A histidine sat on a loop at one side of this site, just after a serine and a glycine, with a ring that could both donate and accept hydrogen bonds. Nearby lay a largely nonpolar stretch of helix, bordered by lysines and glutamates. This surface belonged to our target, a cytoplasmic protein from Eubacteriales, and we started with a helical minibinder of 80 residues.

Target sequence: MKKILFYGMTGEKSCFQHVLLNAAQLHEAGHEIRVIFEGASVKLVPLLESEKNPVYMKVKEAGLIAGICLACSKVLEVYEACAATGLPMLSDMSGHAGMKPFIAQGFDVISM

Starting binder: SSEMEEARRALREAAARYGDIMEGMADFLADMIEEAEPSDELHREMRRAFEGAESEEELMRAMKRFARELNRRIEERRRQ

Predicted structure:
């Protein structure tokens, strides 16, 4: 069993879909998985929610999404939509979502 | 360019007055400025707006306005 944090940076929806697909597949294989929406990817959250994207909903309902970067969501004007999801709004690294708590828990980090 | 670096510096200095969240927003916007490669005229406009902001609310509005413009440029470049 591995502990993997997907630190999602890409704002490209098709690319981020692969982040979600990997998160779901590895979770089903018995690995401990977390996903963070960082950078431009925060704009994808309201899109994935509104379309009820099947892989996103699977990942979210499995409890794998650790949170969404607060600072990025405010700059890109999606803060209210992101907060409305109920997912944590993370700001522990100077307003951004940091890797430090996950490194302390033994997670390997994959940034995409 | 020196105009880019002055705009980014003005942004970070202005944000530092208002704490970690504003600094985080400024960091992200500063990266957008570099990625978008806007004109020196826009660099100067941004610098003046950041230097001239007299409140957190005013700075936030300026940051959001320029983020929209810069994001539009970044997206246009990706489609080409």
């Amino acid at each position: 069993m591995k502990k993997i944090l997907f630190y999602g940076m890409t704002g490209e929806k098709s690319c981020f879909q692969h982040v979600l697909l990997n998160a779901a597949q590895l979770h089903e294989a018995g690995h401990e998985i977390r996903v963070i929406f960082e950078g431009a990817s925060v704009k994808l959250v309201p899109l994935l929610e509104s379309e009820k994207n099947p892989v996103y909903m699977k990942v979210k309902e499995a409890g794998l999404i650790a949170g969404i970067c607060l600072a990025c969501s405010k700059v890109l004007e999606v803060y209210e939509a992101c907060a409305a999801t109920g997912l944590p709004m993370l700001s522990d690294m100077s307003g951004h979502a940091g890797m430090k708590p996950f490194i302390a828990q033994g997670f390997d980090v994959i940034s995409m | 360019s020196s105009e880019m670096e002055e705009a980014r510096r003005a942004l970070r200095e202005a944000a530092a007055r208002y704490g970690d969240i504003m600094e985080g927003m400024a960091d992200f916007l500063a990266d957008m400025i570099e990625e978008a490669e806007p004109s020196d005229e826009l660099h100067r406009e941004m610098r003046r707006a950041f230097e001239g902001a007299e409140s957190e609310e005013e700075l936030m509005r300026a940051m959001k306005r320029f983020a929209r413009e810069l994001n539009r440029r970044i997206e246009e470049r990706r489609r080409q």

The binder's second helix lay across the target's Leu70 to Leu76 stretch and the loop carrying Ser94 and His96. Its fourth helix faced the target's Glu12, Lys43 and Glu77. A script chose the binder mutations, and each mutant was compared with the parent, the best design up to that point. Every structure and verdict here came from a model's prediction, and none from an experiment.

## Positions 25 and 64

Met25→Glu + Lys64→Leu was predicted to bind worse. In the parent, Met25 rested on the target's Ala71, Lys74 and Val75, and Lys64 lay against its Glu77. The mutant could not be placed reliably. Burying a carboxylate may have been costly, but the two mutations could not be separated.

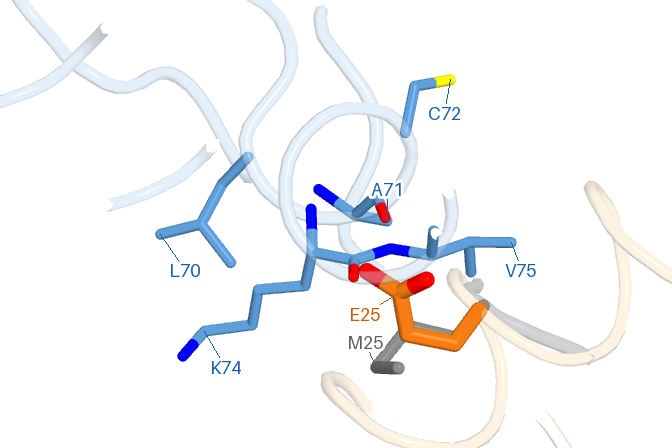
Met25→Glu, laid onto the parent's pose near target Ala71, Lys74 and Val75, with the old side chain gray, the new one orange and target residues blue. Dashes in these pictures mark polar contacts in a single prediction; the text goes by what most predictions agree on, which may be fewer bonds.

## Positions 23 and 32

Glu23→Ser + Met32→Tyr was inferior by the score. Glu23 had only grazed the target's Ser94, while Met32 had leaned on its Leu76. The binding position became uncertain, perhaps because a rigid ring fitted less easily than flexible methionine.

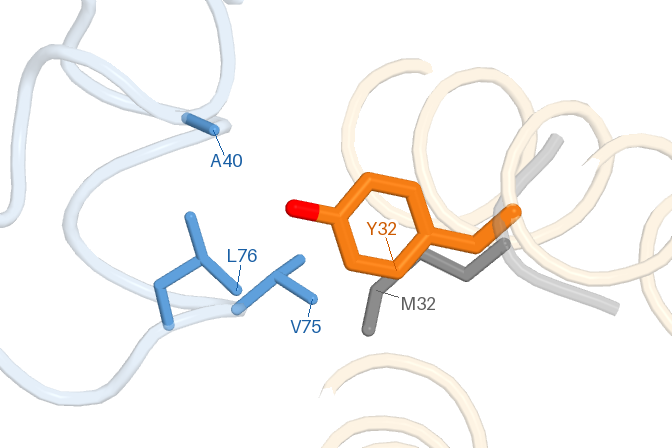
Met32→Tyr with target Ala40, Val75 and Leu76.

## Positions 24 and 32

Gly24→Phe + Met32→Asp was expected to hurt. Gly24 had made backbone hydrogen bonds to the target's Ser94 and His96, and the mutant found no dependable pose. Either a ring crowding that loop or a charge beside the target's Leu76 could have been responsible.

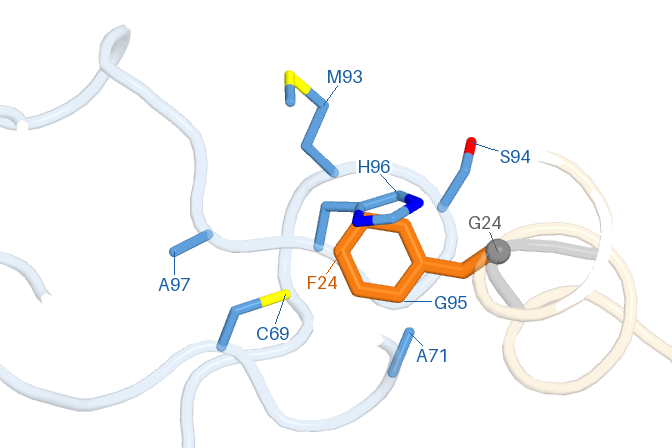
Gly24→Phe, laid onto the parent's pose near target Ser94, Gly95 and His96.

## Position 71

With Asn71→Glu, predicted affinity rose. Asparagine had scarcely reached the target's Lys43, whereas the longer glutamate lay against it and formed a salt bridge. The binder's Glu75 lost its own bridge to that lysine, so the gain plausibly came from a better-placed partner. This mutant became the parent.

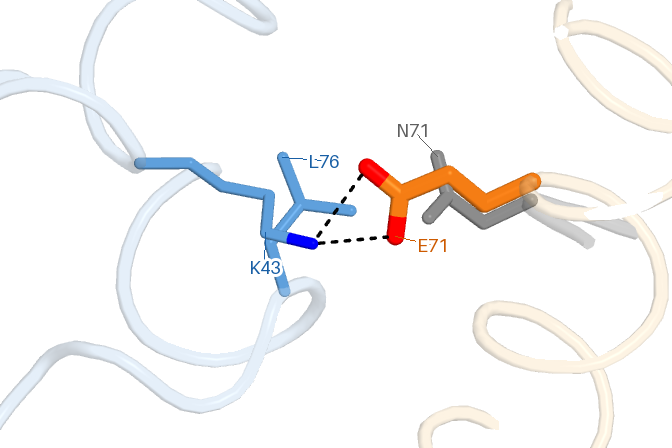
Asn71→Glu with target Lys43 and Leu76.

## Positions 71 and 78

Glu71→Met + Arg78→Ile came out about level by the score. Met71 traded the target's Lys43 for its Leu76, and Ile78 touched its Glu12 without the former salt bridge. Elsewhere in the binder, Glu75 regained Lys43, while Ile21 lost contact with the target's Lys74. The exchanges may have balanced out, and the parent stayed.

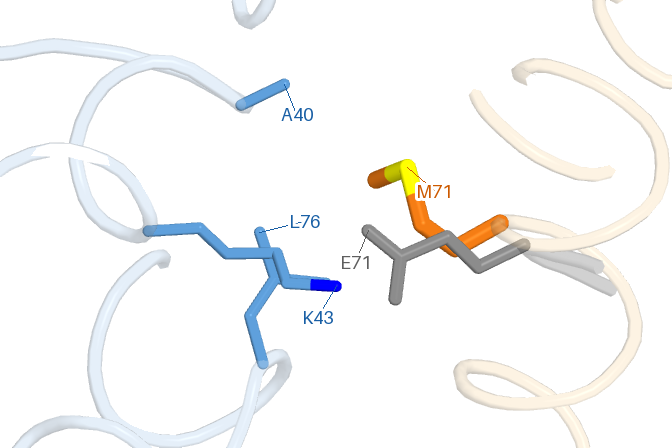
Glu71→Met with target Ala40, Lys43 and Leu76.

## Position 28

Phe28→Ile was predicted to bind worse. The ring had spanned the target's Gly39, Cys72, Val75 and Leu76. Isoleucine kept Cys72 and Val75 and picked up His96, which also gained a hydrogen bond from the binder's Asp27. Apparently that did not make up for losing Gly39 and Leu76.

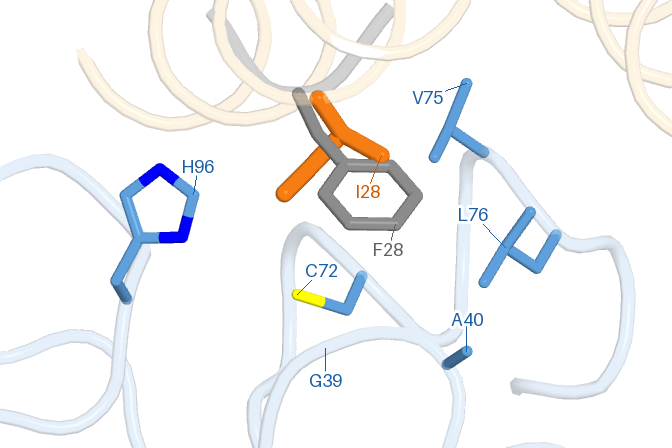
Phe28→Ile with target Gly39, Cys72, Val75, Leu76 and His96.

## Position 71 again

Glu71→Gln left predicted affinity essentially unchanged. Glutamine still lay against the target's Lys43, with a hydrogen bond in place of the salt bridge. This suggested that reach mattered more than charge here. The parent kept its glutamate.

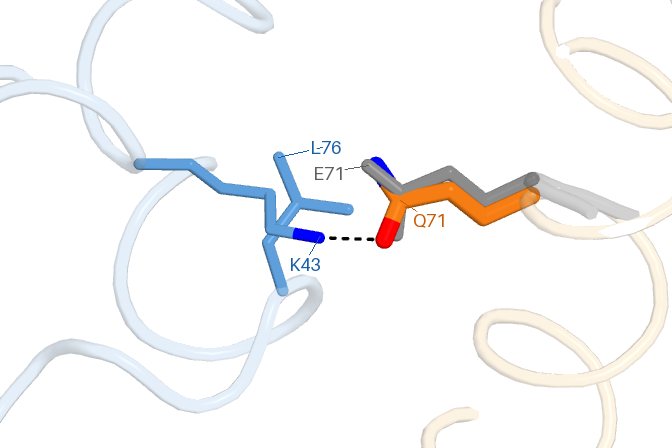
Glu71→Gln with target Lys43 and Leu76.

## Position 24

Gly24→His was far inferior by the score. The glycine backbone had hydrogen-bonded to the target's His96, and the mutant had no convincing pose. Glycine lets a helix approach its partner very closely, so this ring, like the earlier phenylalanine, probably lacked room.

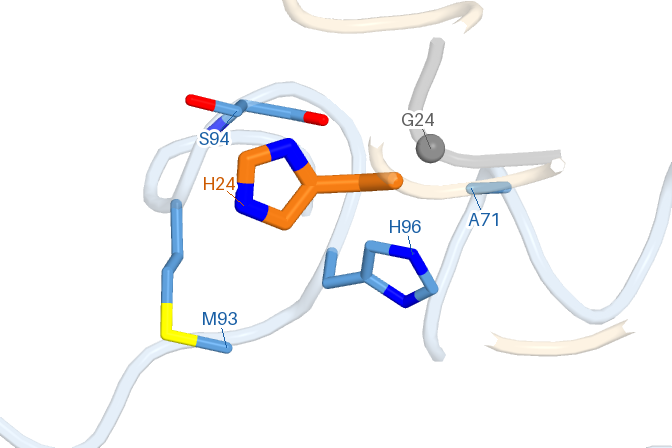
Gly24→His with target Ala71, Ser94 and His96.

## Positions 68 and 71

Predicted affinity fell sharply with Arg68→Phe + Glu71→Thr. The parent's residues had formed salt bridges to the target's Glu77 and Lys43, respectively. Neither replacement carried a charge, and the model could no longer settle on a placement. The share of each mutation was unclear.

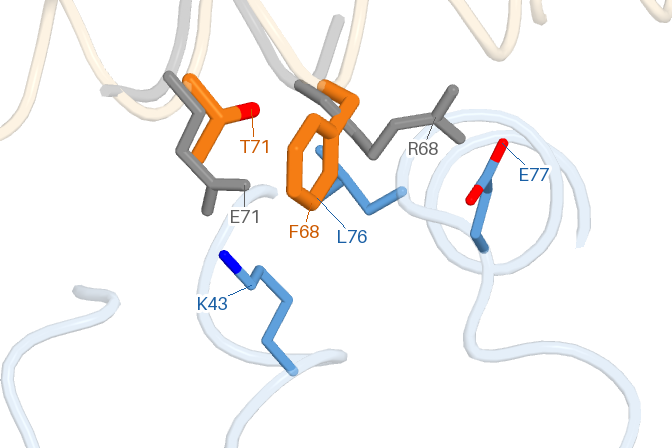
Arg68→Phe + Glu71→Thr with target Lys43, Leu76 and Glu77.

## Positions 28 and 71

Phe28→Glu + Glu71→Tyr was expected to hurt. Glu28 held on to the target's Cys72 and Val75 but lost Gly39 and Leu76, as isoleucine had, and it brought charge to a nonpolar patch. Tyr71 rested on the target's Lys43 without a salt bridge. Both mutations could have contributed.

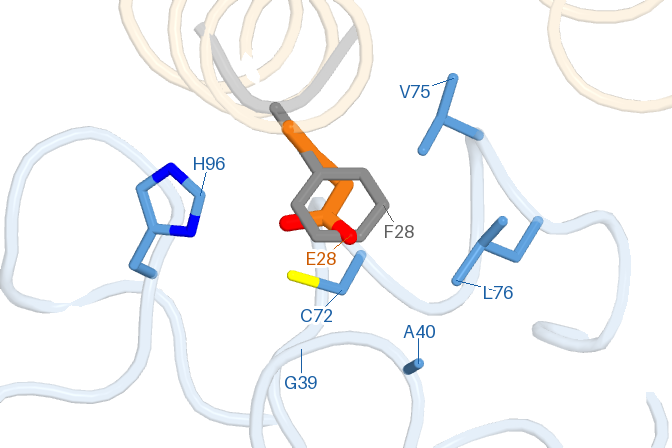
Phe28→Glu with target Gly39, Cys72, Val75 and Leu76.

## Positions 25 and 64 again

Met25→Phe + Lys64→Arg was predicted to bind much worse, although it preserved a hydrophobe and a positive charge. No reliable pose emerged. Bulkier groups may have fitted poorly against the target's Ala71, Lys74 and Val75, or beside its Glu77.

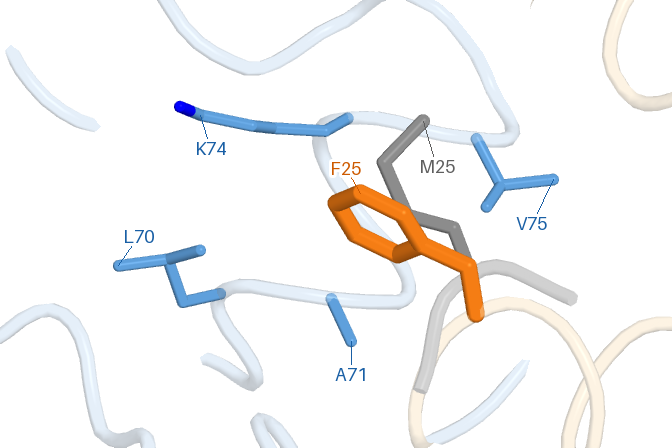
Met25→Phe with target Leu70, Ala71, Lys74 and Val75.

## Position 64

Lys64→Glu was expected to hurt badly. Lysine had lain against the target's Glu77, and reversing the charge left the binder without a trustworthy position. Repulsion between the two carboxylates was the likely reason.

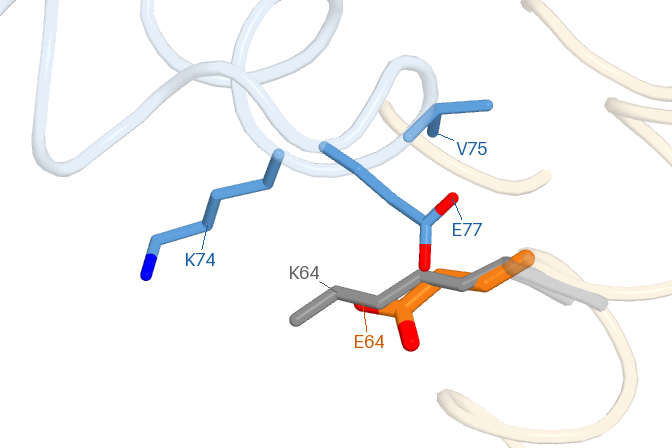
Lys64→Glu with target Lys74, Val75 and Glu77.

## Position 78

Arg78→His made little difference to predicted affinity. The salt bridge to the target's Glu12 disappeared, and histidine made no lasting contact in its place. That bridge, near the binder's end, seemed to contribute little. The parent was retained.

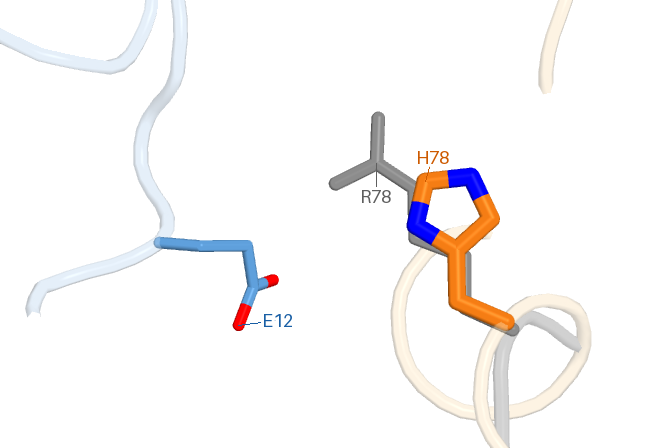
Arg78→His with target Glu12.

## Positions 28 and 63

Phe28→Ser + Met63→Phe proved greatly inferior by the score, and its placement was unresolved. Serine was presumably too small to cover the target patch around Cys72 and Leu76. However, Met63 had only brushed the target's Val75, and a ring there might also have disturbed the binder's own packing.

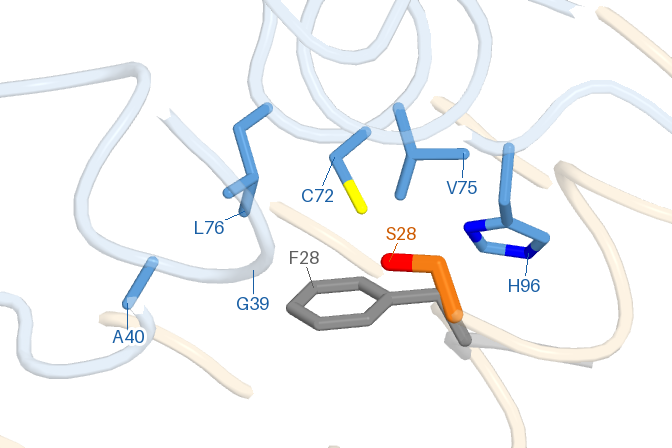
Phe28→Ser with target Gly39, Cys72, Val75 and Leu76.

## Positions 21 and 78

For Ile21→Met + Arg78→Tyr, predicted affinity dropped. Met21 kept the target's Leu70 but exchanged its Lys74 for Gly95, and Tyr78 hardly met its Glu12. Since the bridge to Glu12 had already seemed dispensable, suspicion fell on position 21, though it was not tested alone.

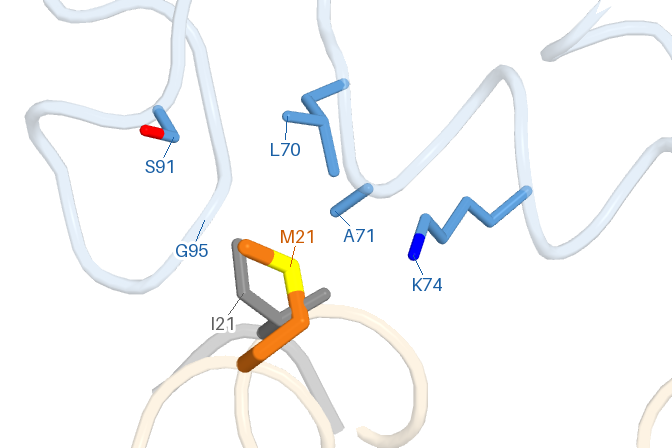
Ile21→Met with target Leu70, Lys74 and Gly95.

## Positions 20 and 64

Asp20→Glu + Lys64→Gln was predicted to bind far better. Aspartate had simply rested on the target's Ser94, while the longer glutamate also hydrogen-bonded to that residue's backbone. Gln64 kept the contact with the target's Glu77, added Val75, and hydrogen-bonded to the backbone of its Lys74.

Both new bonds fastened a side chain to the target's main chain, which may have steadied the two helices. The gain belonged to the pair, and it came despite the binder's Glu75 now sitting near the like-charged target Glu12. This mutant became the parent.

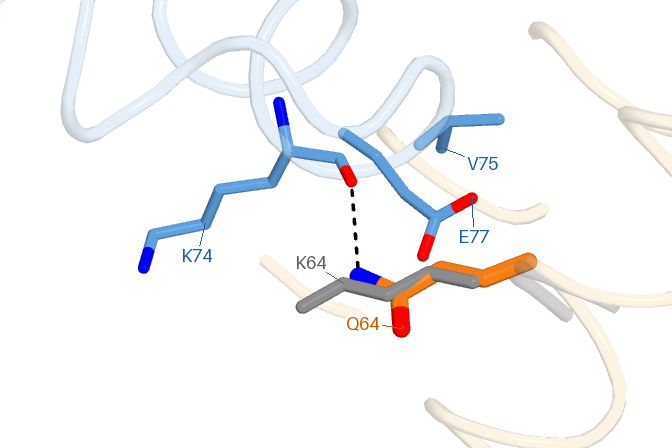
Lys64→Gln with target Lys74, Val75 and Glu77.

## Positions 20 and 21

Glu20→Lys + Ile21→Val was inferior by the score. Lys20 lost the backbone hydrogen bond and only skimmed the target's Ser94 and Gly95. The shorter Val21 kept the target's Leu70 but no longer reached its Lys74. Either loss might have loosened the second helix.

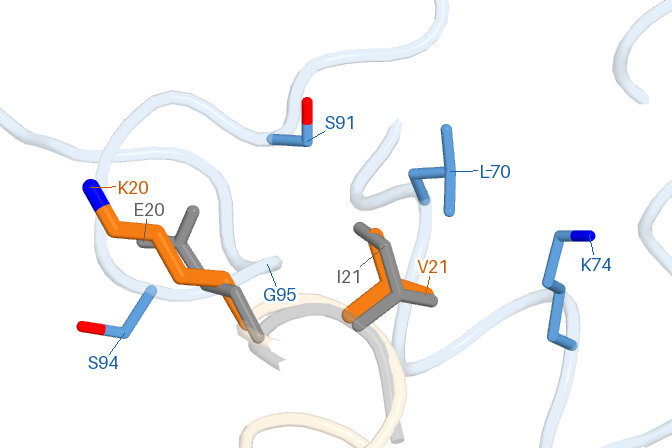
Glu20→Lys + Ile21→Val with target Leu70, Lys74, Ser94 and Gly95.

## Positions 68 and 71 again

Arg68→Met + Glu71→Tyr sent predicted affinity down steeply. The charges that had paired with the target's Glu77 and Lys43 were again removed, and no credible pose remained. Position 71 had tolerated some neutral residues, which pointed toward Arg68 without isolating it.

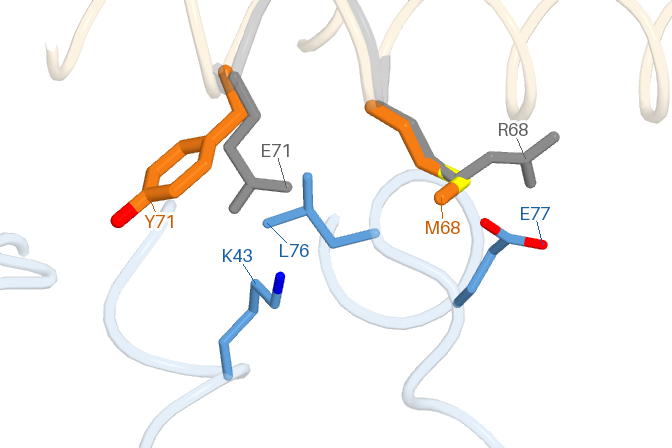
Arg68→Met + Glu71→Tyr, laid onto the parent's pose near target Lys43, Leu76 and Glu77.

## What the target wanted

The best design carried Asp20→Glu + Lys64→Gln + Asn71→Glu. It was predicted to bind far better than the start, with a confidently modelled interface.

Final binder: SSEMEEARRALREAAARYGEIMEGMADFLADMIEEAEPSDELHREMRRAFEGAESEEELMRAMQRFARELERRIEERRRQ

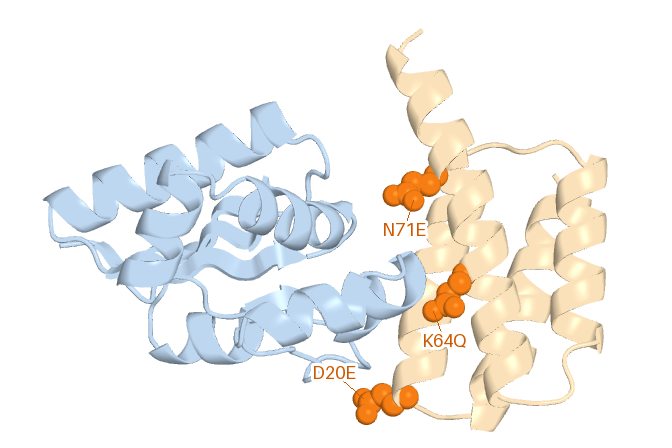
The final complex, with the target pale blue, the binder pale orange and side chains that differ from the start as orange spheres.

On the binder's second helix, the predictions favored a broad aromatic ring at 28, covering the target's Gly39, Cys72, Val75 and Leu76, and glycine at 24, close to its His96. Ile21, Met25 and Met32 completed this nonpolar face, although they were only ever changed alongside other residues.

Around that face, the predictions favored side chains long enough to reach polar partners on the target. Glu20 and Gln64, introduced together, bonded to the backbone at Ser94 and Lys74. Glutamate or glutamine at 71 met Lys43, and Arg68 paired with Glu77. The binder's position 78 appeared more forgiving.

The clearest things to avoid, by these predictions, were bulk at 24, a smaller side chain at 28 and a negative charge at 64. Removing the charges at 68 and 71 together was also expected to hurt badly.